Side-chain swaps in a nanobody against a peptidoglycan-recognition protein

The target was a peptidoglycan-recognition protein from Venerida, given here whole or perhaps as one domain: MHVYSMCVILCLATYTVHGRHVGSCSGITFVTRAQWGAREPKSTADINVPVPEFFVHHTDTHECFNISECCAMMRGIQDFHMDVRKWDDIGYNFLVGEDGNVYEGRGWTHVGAQVKGYNSKSFGTSIIGNYMKILPNVKALSALKSLLECGVELGNISPKYRLYGHRDAGHTTDCPGDVLYSEIRRWPHYSHEPPQHASLLAFTAKSALGARLHSLEDGNKLTS

The starting nanobody, numbered sequentially along its chain: EVQLVESGGGLVQAGGSLRLFCAASGFTFSDYSMAWLRQAPGKRREWVALIFTRGKTNYADSVKDRFTISRDNAKNTVSLQMNSLKPEDTAIYFCARYRGIVIDLWGQGTQVTVSS

The predicted pose of the binder on its target:
């Protein structure tokens, strides 16, 4: 009885953890930093989880449709963020290719550089491409939805999280592109309430220190 | 055929100047941001300068105030004026085209050697 109970529990737990842990996450192919050839970050800052907000981005680059192309895109985006923008690392927590894979950016444990004023209380995921005029393919959209569910299951994203596009943070940006933006507005967690600005909250309770910390964050949109 | 072709490299003494050119063909040049990168022996390729489609420029700290990137959309060229050259500027210099924030086209490179 104990052996059968442990075997059944282990089989159910393994099947449930494999199906559920990797089943929220198990329909996702994660491509790690080592796999895409990431450079080491210059520094990192730990993020407190679960986060209450999640921002969707696009990279405003061309799209990628297989792991070879997407890994090259990941390296190129990281190079631009680190060398030209002088950031510590690629800015997004995760990225998604039109190959349906999820590419590890700063991950679940570090603060991103993805939405100025919100990075310490949110994750950001970018779909690799320009989605002003086209919708990401079904593989990419499914990967993004699965990533959100996975983040909730792992305790990294609040179950009551608010979903936004980058433009919802009050910045002058087209991100995540008009077509992708219209799509995510139909998703259950999309919030019509303004996102809660961490620096504004700190400003109402604190002084210039909060404003100084806020000013160290930067957008990732290429401008002329 | 879509290509970038660098020229103007060579040997120069420290303190000297050199001007690199990059000729672009096979695409609408004015639609793209352009860059110069360099690779010294044993080092990874590093970004040097960027010029945006509208002419705004950005430079690596190591070359700021010594190098000037410019573009001529009528001639489909980008150039790099390099002044006050130092031995550490010795490298193969590459012209590159950005598509958004990612490079999608490279030239073959031109060697710059700065002797002490």
């Amino acid at each position: 009885m104990h052996v059968y109970s442990m075997c059944v529990i282990l089989c159910l737990a393994t099947y449930t953890v494999h199906g559920r842990h990797v089943g929220s996450c198990s329909g996702i192919t994660f491509v790690t930093r080592a796999q895409w050839g990431a450079r080491e970050p210059k520094s990192t800052a730990d993020i407190n989880v679960p986060v209450p907000e999640f921002f969707v981005h696009h990279t405003d680059t061309h799209e990628c449709f297989n792991i070879s192309e997407c890994c090259a895109m990941m390296r190129g985006i990281q190079d631009f963020h680190m060398d030209v923008r002088k950031w510590d690392d690629i800015g997004y927590n995760f990225l998604v290719g039109e190959d349906g894979n999820v590419y590890e950016g700063r991950g679940w444990t570090h603060v991103g550089a993805q939405v100025k004023g919100y990075n310490s209380k949110s994750f950001g995921t970018s779909i690799i491409g320009n989605y002003m005029k086209i919708l990401p393919n079904v593989k990419a959209l499914s990967a993004l939805k699965s990533l959100l569910e996975c983040g909730v299951e792992l305790g990294n994203i609040s179950p009551k999280y608010r979903l936004y596009g980058h433009r919802d943070a009050g910045h002058t940006t087209d991100c995540p592109g008009d077509v992708l933006y219209s799509e995510i507005r139909r998703w259950p967690h999309y919030s019509h309430e303004p996102p809660q600005h961490a620096s504004l909250l700190a400003f109402t309770a604190k002084s210039a220190l909060g404003a100084r910390l806020h000013s160290l964050e930067d957008g990732n949109k290429l401008t002329s | 055929e879509v290509q970038l072709v660098e020229s103007g490299g060579g040997l120069v003494q420290a303190g000297g100047s050199l001007r690199l050119f990059c000729a672009a063909s096979g695409f609408t040049f004015s639609d793209y941001s352009m860059a110069w990168l360099r690779q010294a022996p044993g080092k990874r390729r590093e970004w040097v300068a960027l010029i945006f489609t509208r002419g705004k420029t950005n430079y690596a700290d190591s070359v700021k105030d010594r190098f000037t990137i410019s573009r001529d959309n009528a001639k489909n060229t980008v150039s790099l004026q390099m002044n006050s050259l130092k031995p550490e500027d010795t490298a193969i210099y590459f012209c590159a085209r950005y598509r958004g924030i990612v490079i999608d086209l490279w030239g073959q490179g031109t060697q710059v050697t700065v002797s002490s």

Every structure and binding outcome described here was computed rather than measured.

The first step was D104E, in the binder's CDR3. In summary, it was a large predicted setback against the template, meaning the best design so far, which here was the starting nanobody. D104 had no stable contact with the target, and with glutamate the complex could not be modelled with confidence. The swap kept the charge and added only a methylene group, so the contacts did not explain the loss. D104 stayed.

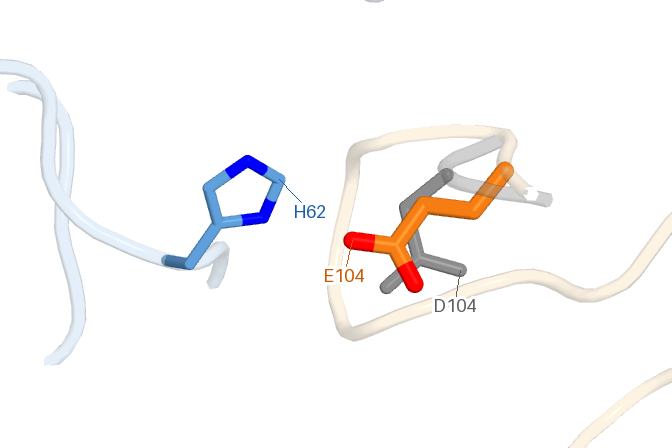
D104E near target H62, with the old side chain in gray, the new one in orange and target residues in blue. These views use one predicted model apiece and draw its polar contacts as dashes; only those that persist from model to model count as bonds in the text.

Once G100I was made, also in CDR3, the binder was expected to grip the target far more loosely than the template did. G100 had just grazed target D60, and the variant had no reliable binding arrangement. Glycine needs little room and allows backbone angles that a branched isoleucine resists, so the loop may have depended on either property. The template was unchanged.

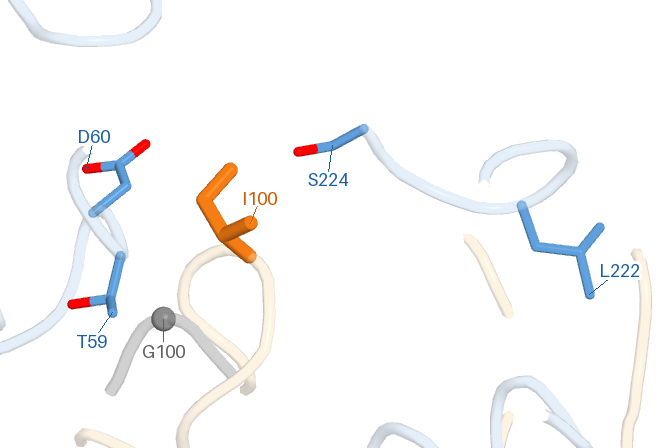
G100I with target T59, D60, L222 and S224.

With L50Q, in CDR2, predicted binding deteriorated sharply. L50 had lightly touched target F80 and V84, and the glutamine variant could not be placed dependably. A polar amide was probably a poor neighbour for these nonpolar side chains, since burying it costs hydrogen bonds to water. Leucine was retained.

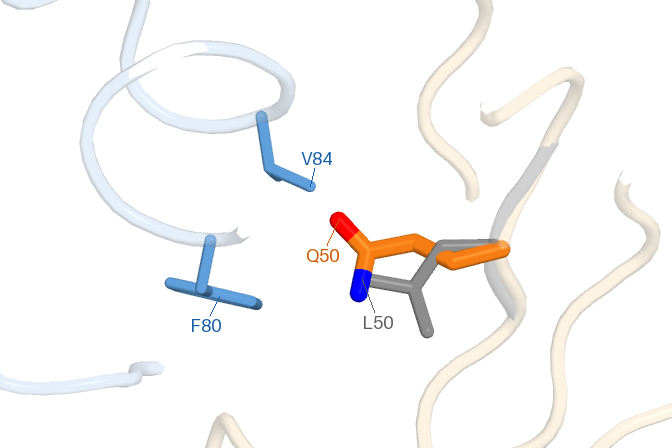
L50Q with target F80 and V84.

When the binder underwent R99L/V102F/D104L, its complex was predicted to form much less readily. Within CDR3, R99 had rested against target H62 and V102 against target M73, while D104 had no lasting partner. The variant gave no trustworthy model. It had lost charged groups and gained a bulky ring all at once, so no single swap could be blamed, and none was kept.

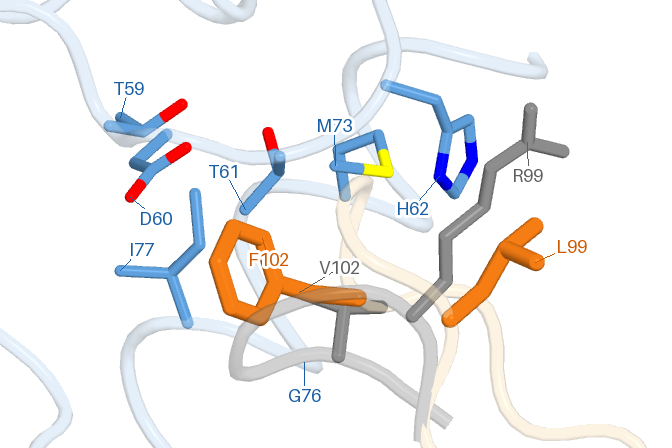
V102F and R99L with target residues including H62, M73, G76 and I77.

F52L, in CDR2, came out stronger than the template in the prediction. F52 had lain against L222 and T223 at the target's C-terminal end. Leucine kept both and also reached target S224, while binder I101 picked up target N220. The smaller, more flexible side chain may have let this end of the target settle closer. This design became the template.

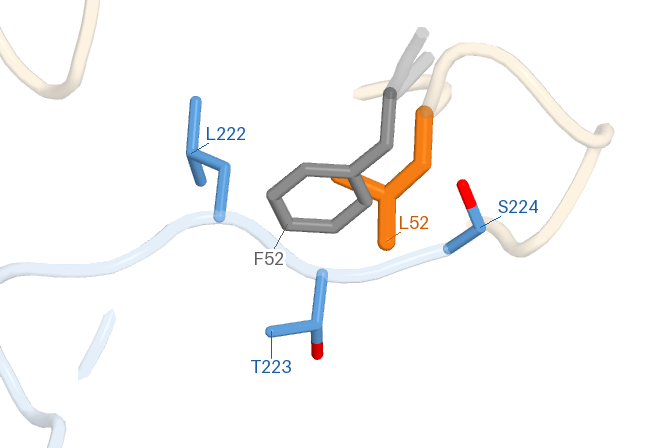
F52L with target L222, T223 and S224.

The next step, S33G/L52I/G100R, amounted to a major computed setback. S33, in CDR1, and G100 had each brushed target L222, and L52 had contacted target L222, T223 and S224. No credible docking remained afterwards. The loss of glycine 100 echoed G100I, but the other swaps could also have contributed. All were discarded.

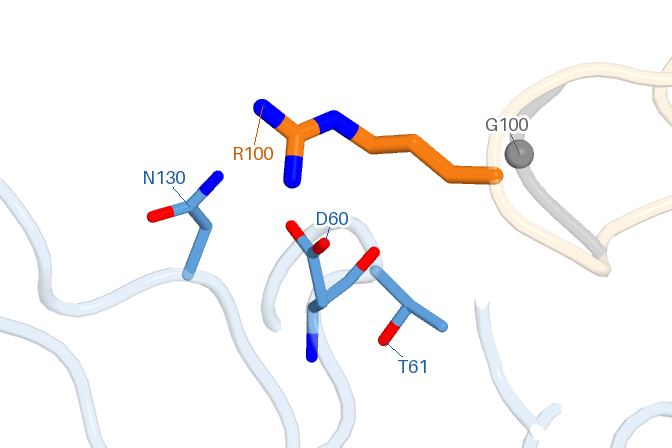
G100R with target D60, T61 and N130.

With S33W/I101E/I103V in place, the binder was predicted to hold the target more tightly than the template did. Where S33 had only skimmed target L222, tryptophan lay against target F80. I101 had touched target I77, F80 and N220; glutamate kept F80 and added a hydrogen bond to target H81 and a salt bridge with target R85. Position 103, in CDR3, had no stable contact before or after.

The binder also shifted on the target. Its V102 gained target T61, its L52 let go of target L222 and S224, and its R54 lost target S224. An aromatic partner for F80 and an acid beside R85 plausibly favored a seat on the target's helical surface over its chain end, although this step alone could not divide the credit. All three swaps entered the template.

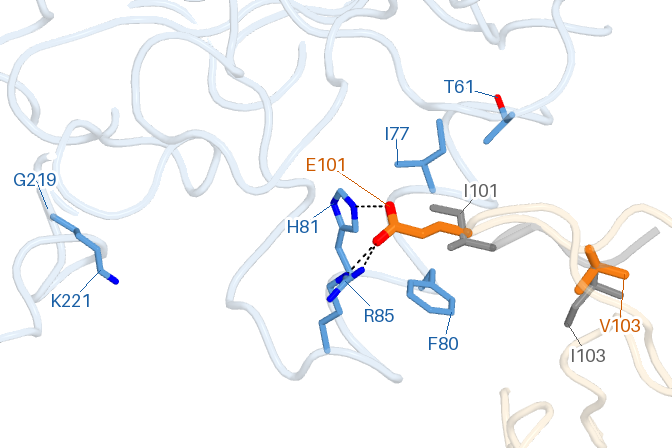
I101E and I103V with target residues including I77, F80, H81 and R85.

For E101Y, modelled binding fell steeply relative to the new template. Glutamate had engaged target F80, H81 and R85 together, whereas the tyrosine variant found no convincing position. Tyrosine can make nonpolar contacts and hydrogen bonds, but it is bulkier and offers no negative charge to R85, which probably mattered. E101 stayed.

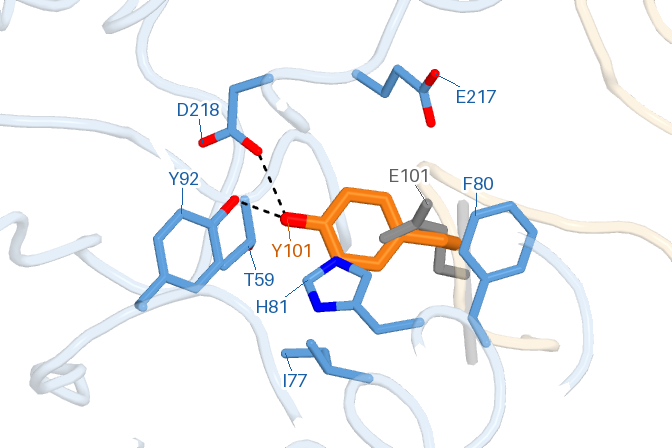
E101Y with target residues including I77, F80, H81 and Y92.

After G100M, the complex was expected to form far less readily. G100 was again in marginal contact with target D60, and methionine left the binding arrangement uncertain. Unlike isoleucine, methionine is unbranched and flexible, so branching alone seemed an inadequate explanation for the earlier loss. A need for glycine's small size or backbone freedom fitted both results, and glycine was kept.

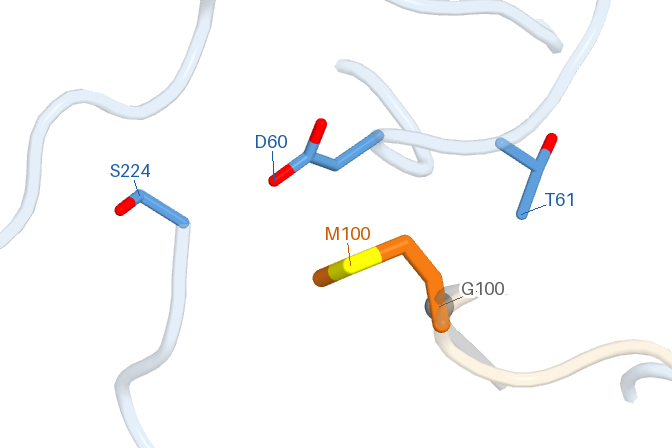
G100M with target D60, T61 and S224.

W33Q was predicted to be much weaker than the template. Tryptophan had pressed against target F80, but glutamine made no lasting contact. Binder N58 gained a hydrogen bond to the backbone of target V84, which did not make up the difference. This single swap showed that W33 mattered in the template, probably by covering F80 with its broad ring. W33 was retained.

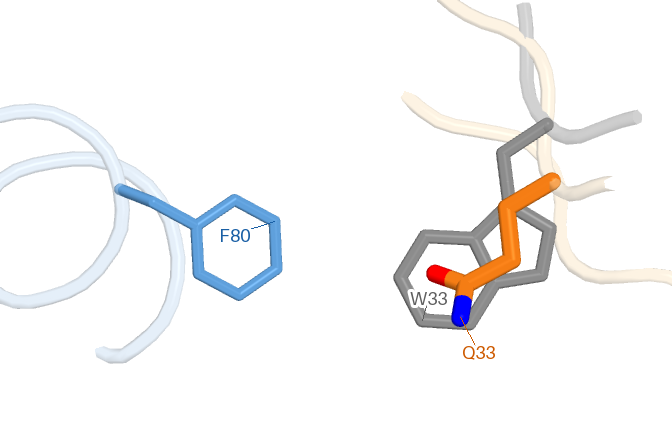
W33Q with target F80.

The verdict on D104Y was a large predicted setback. D104 now touched target H62 faintly, and the tyrosine variant yielded no dependable model. Both a longer acid and an aromatic ring had fared badly here, although aspartate did little at the interface. It may have helped to shape CDR3, but the contacts could not establish that. The template stood.

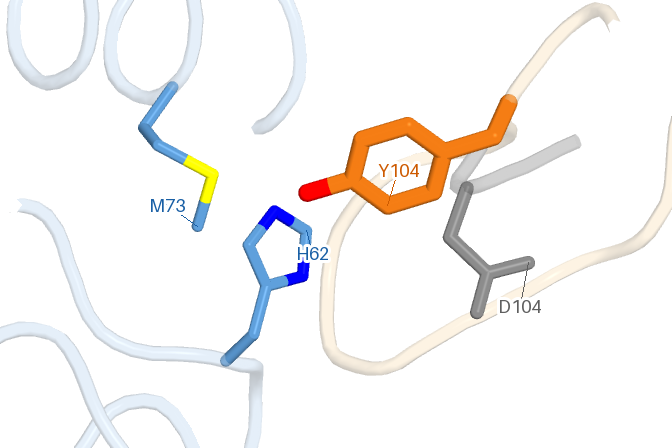
D104Y with target H62 and M73.

Once L52Y was made, the binder was expected to grip more tightly than the template. L52 had no stable contact in the shifted arrangement, while tyrosine just reached target V84. In addition, binder L50 settled against target F80, and binder N58 hydrogen-bonded to the V84 backbone. The gain may have come mostly from better seating of these CDR2 neighbours. Leucine had earlier outperformed an aromatic residue here, so the preference seemed to depend on the surroundings or on tyrosine's hydroxyl. Y52 was carried into the template.

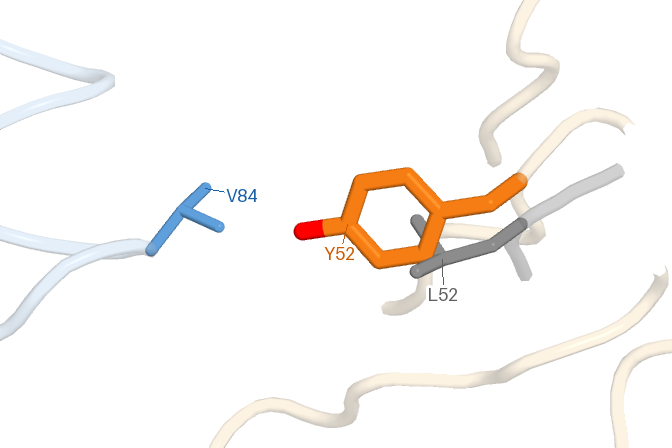
L52Y with target V84.

Under Y52L/N58D/Y98N, predicted binding worsened greatly. Y52 had grazed target V84, N58 had bonded to its backbone, and Y98, in CDR3, had leaned on target F80. The variant could not be positioned reliably. It undid the previous gain, replaced an amide with a charged group and removed a ring beside F80, and these effects could not be separated. None of the swaps was adopted.

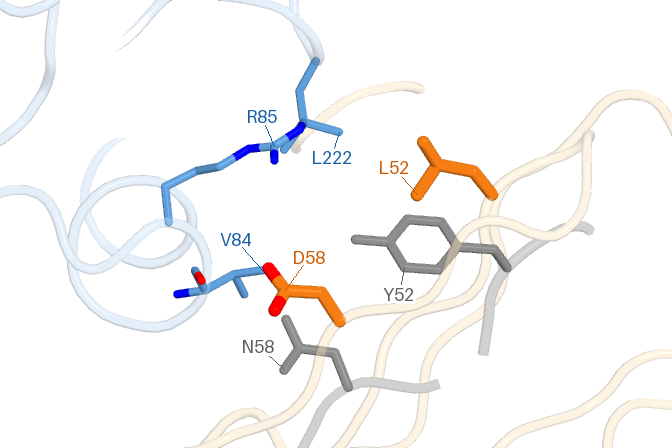
N58D and Y52L with target V84, R85 and L222.

When the binder took on E101R, the complex was predicted to form much less readily. Arginine still touched target F80, and it made a salt bridge with target D60 and a hydrogen bond to the backbone of target T59. However, the bond to target H81 was gone, and a positive charge now sat near target R85 in place of the salt bridge. Binder L50 also lost F80. Together with E101Y, this suggested that pairing with H81 and R85 was worth more than the alternative contacts. Glutamate remained.

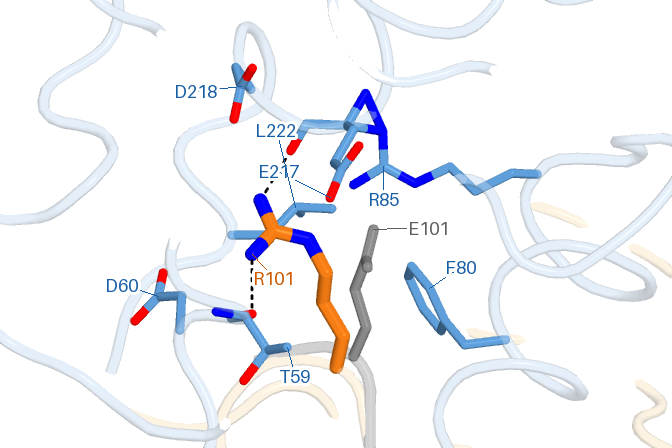
E101R with target residues including T59, D60, F80 and R85.

N58T, in CDR2, was about equivalent to the template in the prediction. Asparagine's hydrogen bond to the backbone of target V84 gave way to a slight touch between threonine and V84. That bond therefore seemed dispensable, perhaps because such a group can bond to water about as well. The template kept N58.

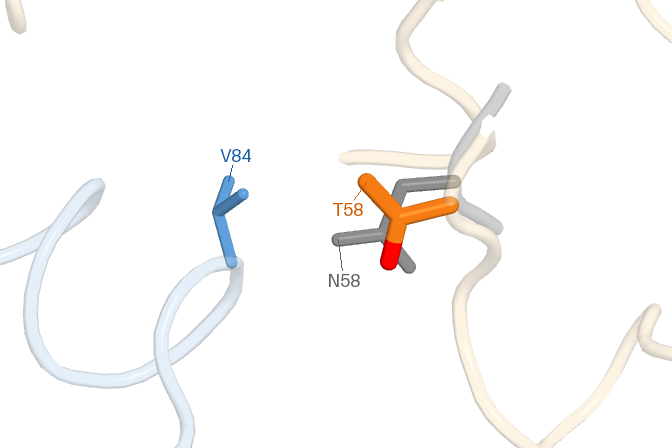
N58T with target V84.

The best design overall carried S33W/F52Y/I101E/I103V relative to the start. It had a confidently modelled interface and was predicted to bind far better than the starting nanobody.

Its sequence was: EVQLVESGGGLVQAGGSLRLFCAASGFTFSDYWMAWLRQAPGKRREWVALIYTRGKTNYADSVKDRFTISRDNAKNTVSLQMNSLKPEDTAIYFCARYRGEVVDLWGQGTQVTVSS

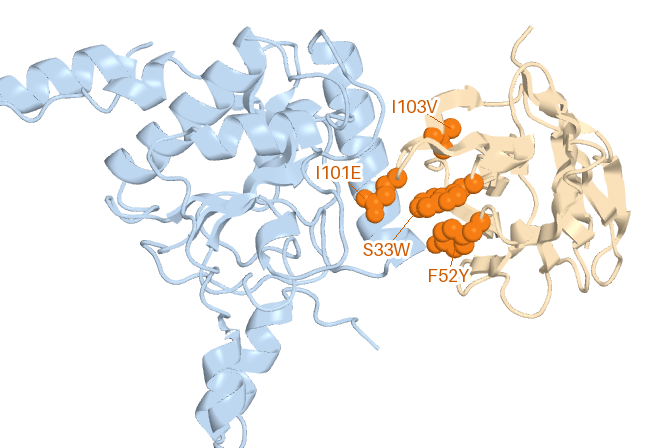
The final complex, with the target in pale blue, the binder in pale orange and side chains that differ from the start as orange spheres.

The predictions favored a binder that surrounded target F80 with aromatic and nonpolar side chains, supplied by W33, L50 and Y98, and placed an acid, E101, against F80 where it could pair with target H81 and R85. Near target V84 they preferred tyrosine to leucine at binder position 52 and accepted asparagine or threonine at 58. Further contacts, not tested one by one, came from binder V102 against target T61, M73, G76 and I77, binder R99 against target H62, and framework W47 against target D83 and V84. The framework also formed salt bridges from its R44 to target D79 and its D61 to target K86, although R44 lay near the like charge of target R39.

The predictions disfavored glutamine at binder positions 33 and 50, and tyrosine or a positive charge at 101. They also favored leaving binder G100 and D104 alone, since every variant that changed either fared far worse despite how little these residues touched the target.